A glutamate on an exposed strand, an acidic side chain among hydrophobic neighbors, is the most distinctive residue of this site. The target is a bacterial dinitrogenase iron-molybdenum cofactor biosynthesis domain-containing protein, and the binder is an antibody Fv. The structures here are modeled, so read every effect on binding as a prediction, not a measurement.

Target sequence: MKIAVAAVGKDPISEISPRSGRSKFYLIFDDRVNLLEVLSNPFSRGGGGAGFGVAKMLADKKVDIVIGNQKGEHFEEALQARGIEYYQMTGAAKDAVALILGTEKKKEA

Starting design: VH: EVQLVQSGAEVKKPGSSVKVSCKASGYTGILDYIHWVRQAPGQGLEWIGYININSGFKKYAQKFQGRVTLTSDKSTSTAYMELSSLRSEDTAVYYCARYRPPYPEEIVWGQGTTVTVSS VL: DIQMTQSPSSLSASVGDRVTITCRASEHIDDDLSWYQQKPGKVPKLLIYNADNLEEGVPSRFSGSGSGTDFTLTISSLQPEDVATYYCQHEESRGWTFGQGTRLEIK

Predicted starting complex, target first:
Amino acid sequence: MKIAVAAVGKDPISEISPRSGRSKFYLIFDDRVNLLEVLSNPFSRGGGGAGFGVAKMLADKKVDIVIGNQKGEHFEEALQARGIEYYQMTGAAKDAVALILGTEKKKEA
Amino acid sequence: EVQLVQSGAEVKKPGSSVKVSCKASGYTGILDYIHWVRQAPGQGLEWIGYININSGFKKYAQKFQGRVTLTSDKSTSTAYMELSSLRSEDTAVYYCARYRPPYPEEIVWGQGTTVTVSS
Amino acid sequence: DIQMTQSPSSLSASVGDRVTITCRASEHIDDDLSWYQQKPGKVPKLLIYNADNLEEGVPSRFSGSGSGTDFTLTISSLQPEDVATYYCQHEESRGWTFGQGTRLEIK
């Protein structure tokens, strides 16, 4: 399972971006809260349709869930059309991923 | 403790619809999925789809697209699977299974609902 | 879509035998593979998750191995209660794919 966070920076503790479809970065985490990849957003400064481009990019990366800070009907619709769930959250990217997976991580051996 | 209780057996005629319920009890989280799986007599397990019981977000297996509808009622923690235009080959045991990613070890299966489609 | 192919489709073995069932994925799936046991008239029961993790309450004679595309379920010493059909299962984007099943019988 892969969870992408629209973030203002590249660090796992970066804040969730207030511009979910136009964030500078998408931080892709696995379901153990490990950072797998940092994507720079080629659509962050573009005109209309940025959300569709981002949704396609994240779908190509096999992202299952997107976390952002903004309720965006067009971006959410583009994600849903590709089988990606969207959640509106605030705070640090890593903390939001941990929260959506539950208050407990699977215990490591 | 998480438990899943399914509605009782159904006997249906070809061309009709069936709606099977799956009531979840116990833990609830943000990511709380009910999967539907069927098994025809003497056959293997066949995935139908899933629904997030809390958000209503859903996905269907391609084979069932257009004939299956998954719904949920968050207030009663109940998921529903409706299959329309029934045929004799839809005769099967229908299971629900509760899954919370990424914890496959926490899976819970319902007891199964036998649906018989006969003339 | 990913296909899961089990081998063999059925087998017979004697009590005490070592039994091996294989599952092959059409694409690389890392360790995202589960093994299920289903006895006649019963619901599916999880045995192994993440390729090699034994589910709580499952006898230690069951083990899983593999990663990538080739996976194996092993029963080290077959018992009469192990008569069942065994399925491998993969999840991708919360979609499930089952192997066709392997029916295991006692001679």

Numbering runs sequentially along each chain. Binder residues are marked VH or VL; unmarked residues belong to the target.

The glutamate is E85. At the start, VH Y33 and VH N52 hydrogen-bond to it, and VL R94 forms a salt bridge with it. Nearby, CDR-H1 rests on I65, Y87 and I100, while CDR-H3 reaches M1, D31 and L101. Each trial edits the working design, the best so far, and is compared with it.

## Trial 1: VH Y103L

VH Y103, in CDR-H3, packs against K105. VH Y103L is likely a wash. The leucine finds no lasting contact, which suggests that the tyrosine's packing contributes little. The working design stays as it is.

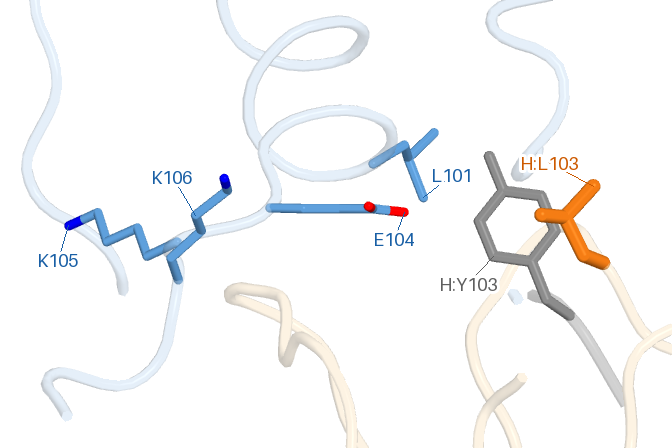
VH Y103L near L101, E104, K105 and K106, with the old side chain in gray, the new one in orange and target residues in blue. Throughout, dashed lines are the polar contacts of just the one model drawn; some don't hold up in repeat predictions, and the text doesn't count them.

## Trial 2: VH F57I/Y103L

VH F57, in CDR-H2, lies against Q80, G83, I84 and E85, and VH Y103 against K105. Predicted binding after VH F57I/Y103L is much weaker, and the pair is dropped. The binder can no longer be placed with confidence. Since VH Y103L alone is neutral, suspicion falls on VH F57I: a branched isoleucine probably cannot cover this surface as a flat ring does.

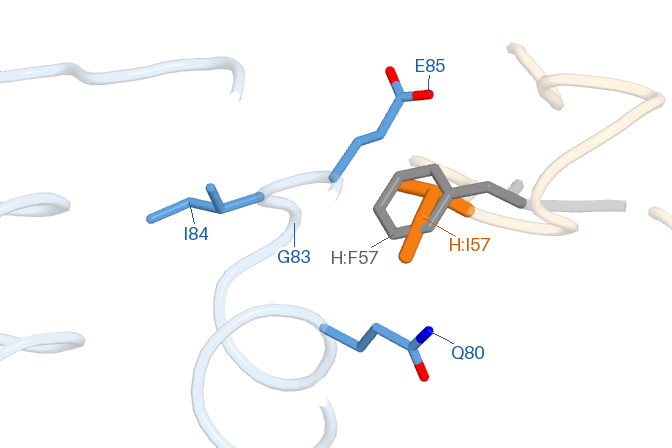
VH F57I beside Q80, G83, I84 and E85.

## Trial 3: VL Y49E/R94Y

VL Y49 is a framework residue with no stable target contact. VL R94, in CDR-L3, packs on M1, hydrogen-bonds to the D64 backbone and pairs with E85. With VL Y49E/R94Y, the binder is predicted to bind far less readily, so neither edit is kept. No reliable pose emerges. Removing a positive charge beside acidic residues is a plausible cause, though the framework edit may share the blame.

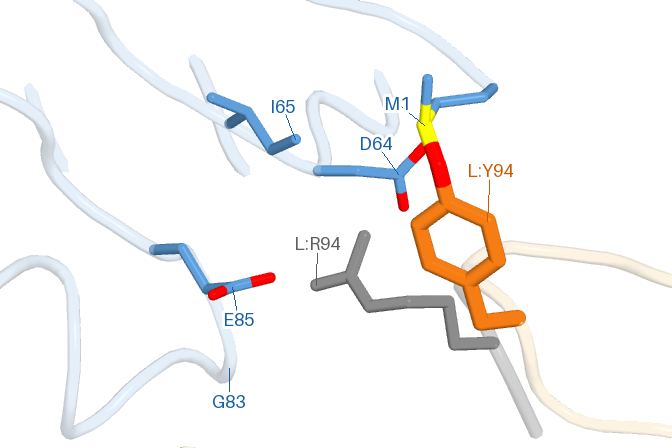
VL R94Y among M1, D64, I65, G83 and E85.

## Trial 4: VH I30G

VH I30, in CDR-H1, packs against Y87 and I100. VH I30G is likely a major setback and is discarded. The modeled complex becomes uncertain. Glycine has no side chain to cover these hydrophobic residues, and its flexibility may also loosen the loop.

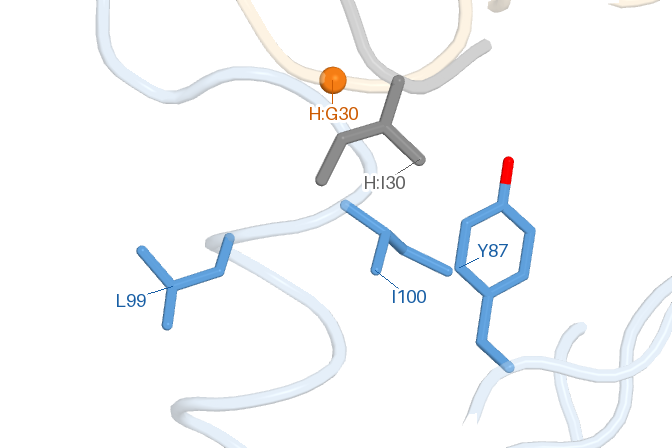
VH I30G next to Y87, L99 and I100.

## Trial 5: VH P102N

VH P102, in CDR-H3, sits against D31 and L101. Binding after VH P102N is predicted to be much weaker, and the proline stays. The model gives no dependable pose to inspect. One possibility is that a polar amide fits poorly in a close contact with leucine.

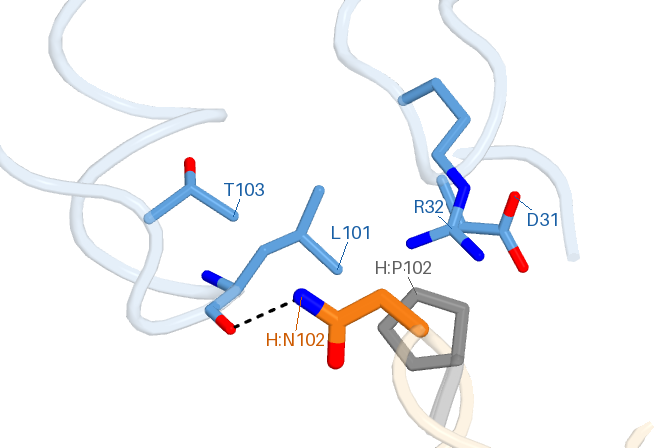
VH P102N with D31, R32, L101 and T103.

## Trial 6: VH Y103H

This edit exchanges the VH Y103 ring, which rests on K105, for a smaller one. With VH Y103H, the binder is expected to bind more readily, and the edit enters the working design. The histidine holds no steady contact in this model. Neither does the leucine in trial 1, so the contacts do not explain the gain.

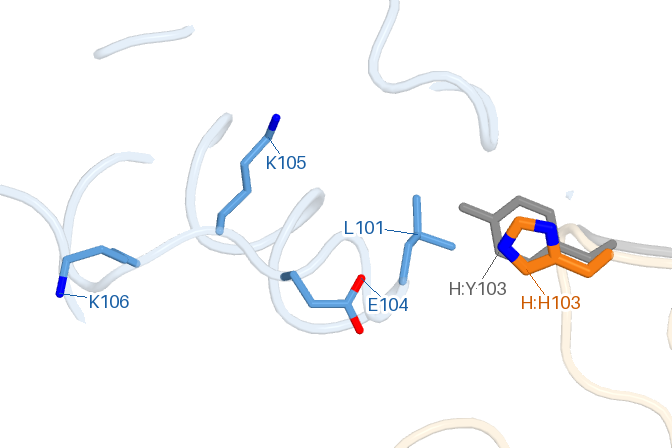
VH Y103H near L101, E104, K105 and K106.

## Trial 7: VL D32Y

VL D32, in CDR-L1, has no persistent contact with the target. VL D32Y is likely an improvement and is carried forward. The tyrosine packs against the target's D31 and hydrogen-bonds to it. Elsewhere, VL D31 gains a salt bridge to R32, and VH H103 a hydrogen bond to the L101 backbone. Replacing an acid with a hydrogen-bond donor near a target aspartate probably lets this edge of the interface close.

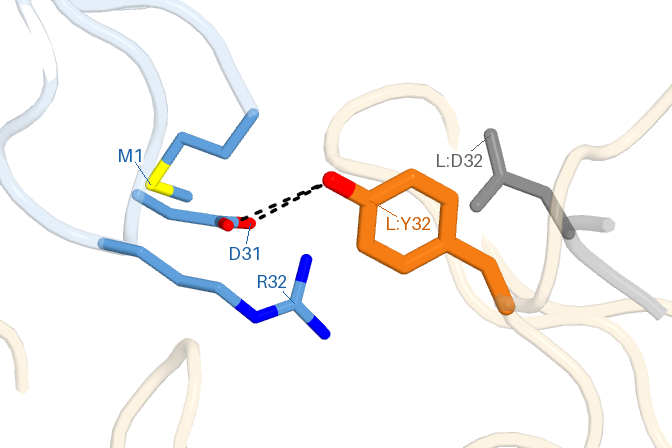
VL D32Y facing the target's M1, D31 and R32.

## Trial 8: VH R100Y

In the working design, VH R100 of CDR-H3 hydrogen-bonds to the G102 backbone. Computed binding after VH R100Y is weaker, so the arginine remains. The tyrosine bonds to the L101 backbone instead, while VH H103 loses its own bond there. The VL D31 salt bridge to R32 and the VL Y32 hydrogen bond to D31 also disappear. The new bond seems to come at the expense of the surrounding network.

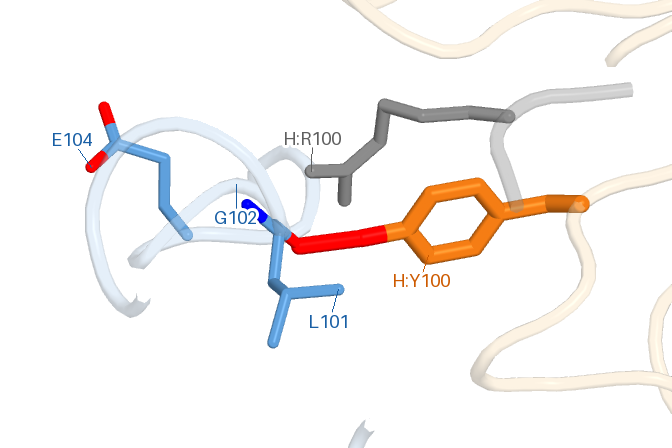
VH R100Y alongside L101, G102 and E104.

## Trial 9: VH I30F

VH I30 now packs against Y87, L99 and I100. With VH I30F, the binder is predicted to bind about as before, and the edit is not adopted. Phenylalanine covers the same residues, and its backbone hydrogen-bonds to Y87. Set beside the glycine result, this suggests that the position needs hydrophobic bulk but gains nothing from more than isoleucine supplies.

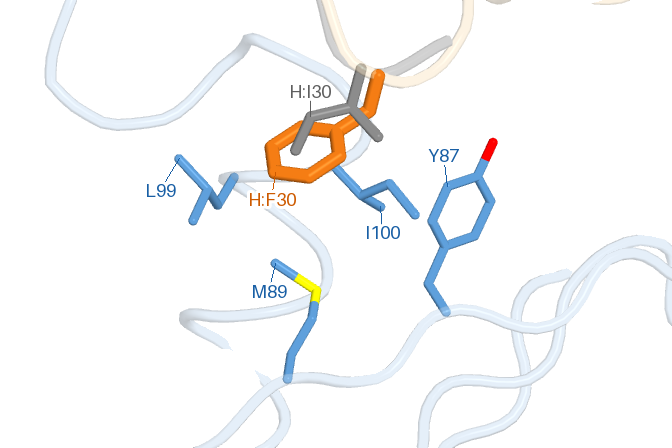
VH I30F against Y87, M89, L99 and I100.

## Trial 10: VL S93D

VL S93, in CDR-L3, hydrogen-bonds to D64. VL S93D is likely a severe setback and is rejected. The new aspartate sits close to D64, putting like charges together. A serine hydroxyl can donate a hydrogen bond to a carboxylate, whereas another carboxylate probably repels it.

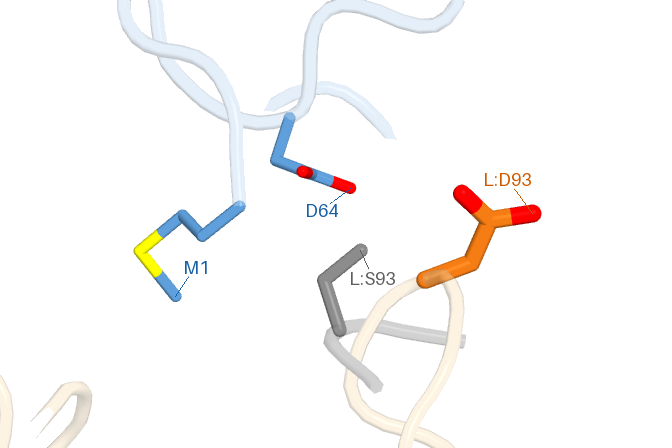
VL S93D near M1 and D64.

## Trial 11: VH S55N with VL G95T

VH S55, in CDR-H2, only grazes E85 and Y87, and VL G95, in CDR-L3, makes no regular contact. Binding after VH S55N/VL G95T is predicted to be stronger, and both edits join the working design. The asparagine hydrogen-bonds to E85 and Y87, while the threonine stays off the target. VL Y32 also gains packing on R32, and VL R94 a salt bridge to D64. The amide's longer reach is an appealing explanation, but the threonine could be shaping CDR-L3, and neither edit is tested alone.

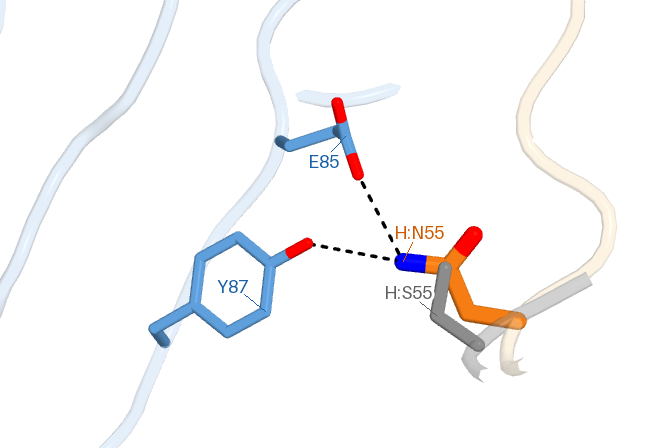
VH S55N beside E85 and Y87.

## Trial 12: VH I30V/Y33H

In CDR-H1, VH I30 packs on Y87 and I100, and VH Y33 both packs on and hydrogen-bonds to E85. With VH I30V/Y33H, the binder is expected to bind less readily, and the pair is set aside. Valine keeps Y87 but loses I100, and histidine has no lasting hold on E85. VL R94 picks up packing on D64 and a bond to the G83 backbone, apparently too little to compensate. Both new side chains are shorter, and either could account for the loss.

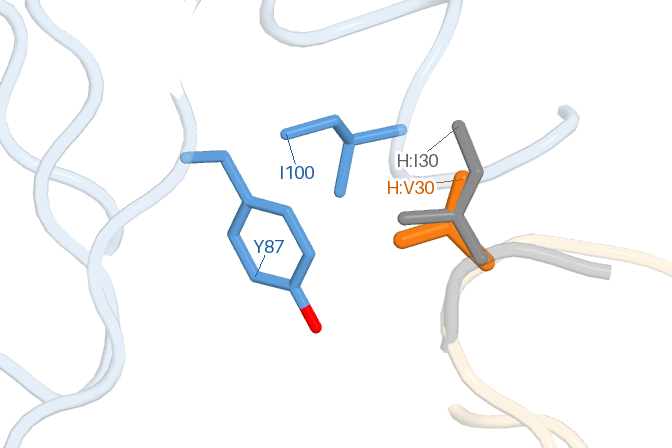
VH I30V next to Y87 and I100.

## Trial 13: VH I107P

VH I107 lies in CDR-H3 with no steady target contact. VH I107P is likely a setback and is not kept. The proline makes no stable contact either, yet the binder shifts. VL E92 gains a salt bridge to K62, while the polar links from VH H103 to L101, VL D31 to R32 and VL Y32 to D31 break. Proline restricts the backbone and may reshape the loop, affecting the interface from a distance.

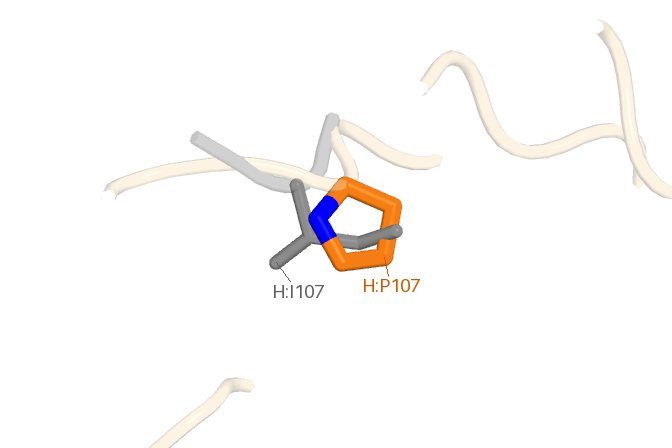
VH I107P, with the old binder laid onto the new pose and no target residue close enough to draw.

## Trial 14: VH Y99H/P102A

Within CDR-H3, VH Y99 has no consistent target contact, and VH P102 rests on D31 and L101. Predicted binding after VH Y99H/P102A is about the same, leaving the working design unchanged. Histidine stays clear of the target, and alanine keeps the proline's contacts. A small nonpolar side chain may be enough at VH 102, although paired edits can mask each other.

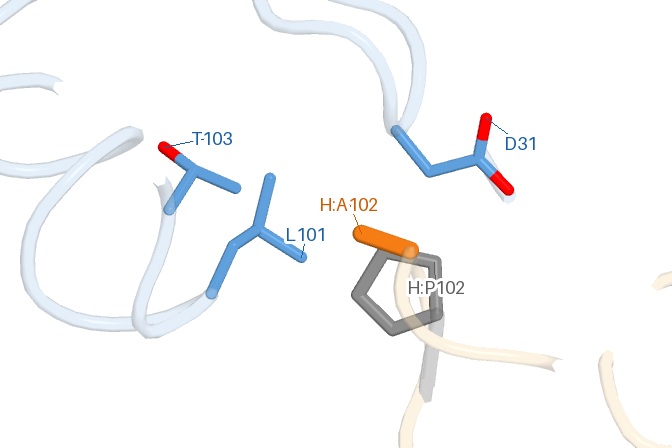
VH P102A with D31, L101 and T103.

## Trial 15: VH L31I/F57R

VH L31, in CDR-H1, packs against I65, Y87 and I100, and VH F57 against G83, I84 and E85. With VH L31I/F57R, the binder is predicted to bind far less readily, and both edits are dropped. Its position on the target becomes uncertain. As in trial 2, losing the VH F57 ring accompanies a large decline, even with a positive charge offered near E85. However, isoleucine's different branching could also spoil the fit at VH 31.

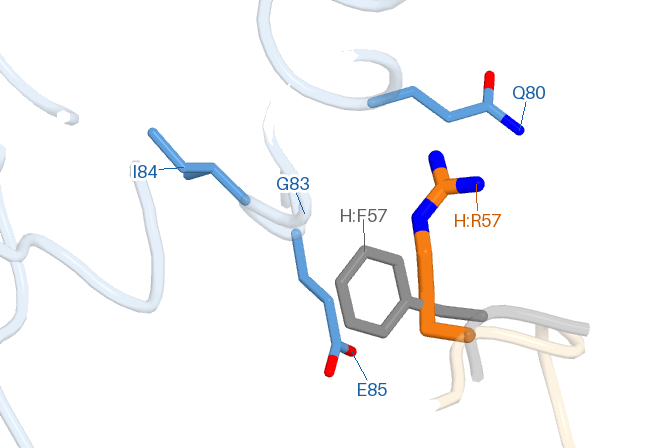
VH F57R beside Q80, G83, I84 and E85.

## Trial 16: VH Y33K with VL N50E

VH Y33 packs on E85 and hydrogen-bonds to it, while VL N50, in CDR-L2, just brushes R32. VH Y33K/VL N50E is likely a large setback, so neither edit stays. No trustworthy pose results, although each new charge is opposite to its target neighbor. A flexible lysine may be a poor substitute for a ring that both packs and bonds, but the two effects cannot be separated.

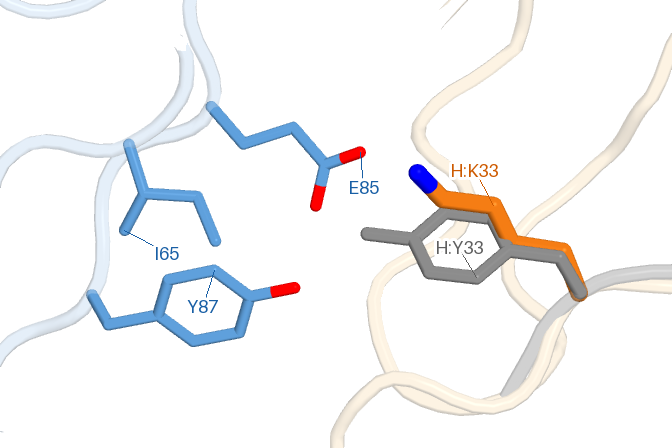
VH Y33K near I65, E85 and Y87.

## Trial 17: VH P102A

VH P102, which packs on D31 and L101, is edited by itself. Binding after VH P102A is predicted to be essentially unchanged, and the working design keeps proline. Alanine touches the same residues. Proline's rigid ring therefore seems dispensable, and the loss with asparagine more likely reflects that residue's polarity or shape.

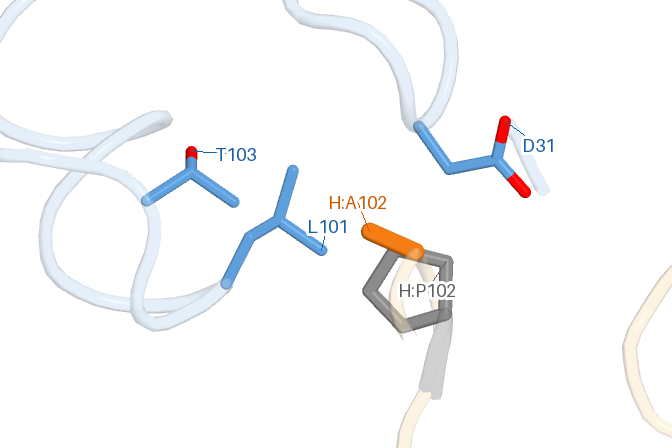
VH P102A against D31, L101 and T103.

## The final design

The best design overall is the one from trial 11, carrying VH S55N/Y103H and VL D32Y/G95T. It is predicted to bind far better than the starting design, and its interface is modeled with confidence.

Final design: VH: EVQLVQSGAEVKKPGSSVKVSCKASGYTGILDYIHWVRQAPGQGLEWIGYININNGFKKYAQKFQGRVTLTSDKSTSTAYMELSSLRSEDTAVYYCARYRPPHPEEIVWGQGTTVTVSS VL: DIQMTQSPSSLSASVGDRVTITCRASEHIDDYLSWYQQKPGKVPKLLIYNADNLEEGVPSRFSGSGSGTDFTLTISSLQPEDVATYYCQHEESRTWTFGQGTRLEIK

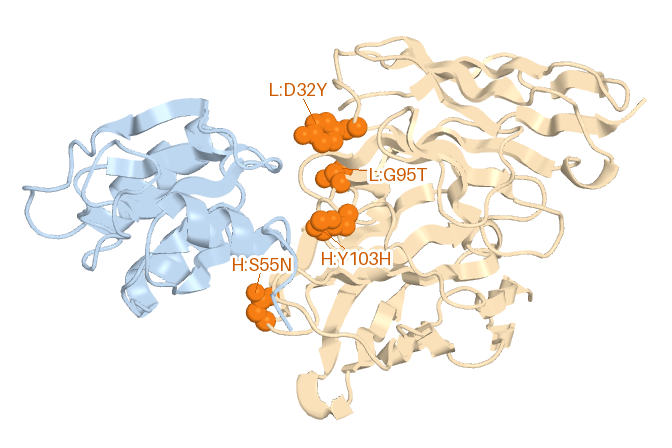
The whole final complex, with the target in pale blue, the binder in pale orange and side chains that differ from the start as orange spheres.

## What this target wants

Around E85 and Y87, the predictions favor hydrogen-bonding side chains: VH Y33, VH N52 and VH N55, joined by the positive VL R94, which pairs with both E85 and D64. Next to D64, they favor a neutral donor such as VL S93.

The hydrophobic patch of I65, Y87 and I100 suits VH L31 together with a substantial nonpolar residue at VH 30, either isoleucine or phenylalanine. The surface from G83 to E85 appears to prefer the flat VH F57 ring, though that evidence comes from paired edits.

At the edge formed by D31, R32 and L101, the models favor tyrosine at VL 32, aspartate at VL 31, and a small nonpolar proline or alanine at VH 102. Histidine is preferred at VH 103, where it ends up bonding to the L101 and G102 backbone.

The predictions argue against an acid beside D64, glycine at VH 30, asparagine at VH 102, tyrosine at VH 100 and proline at VH 107. They also discourage trading the interface's aromatic rings for charges simply because an opposite charge lies nearby.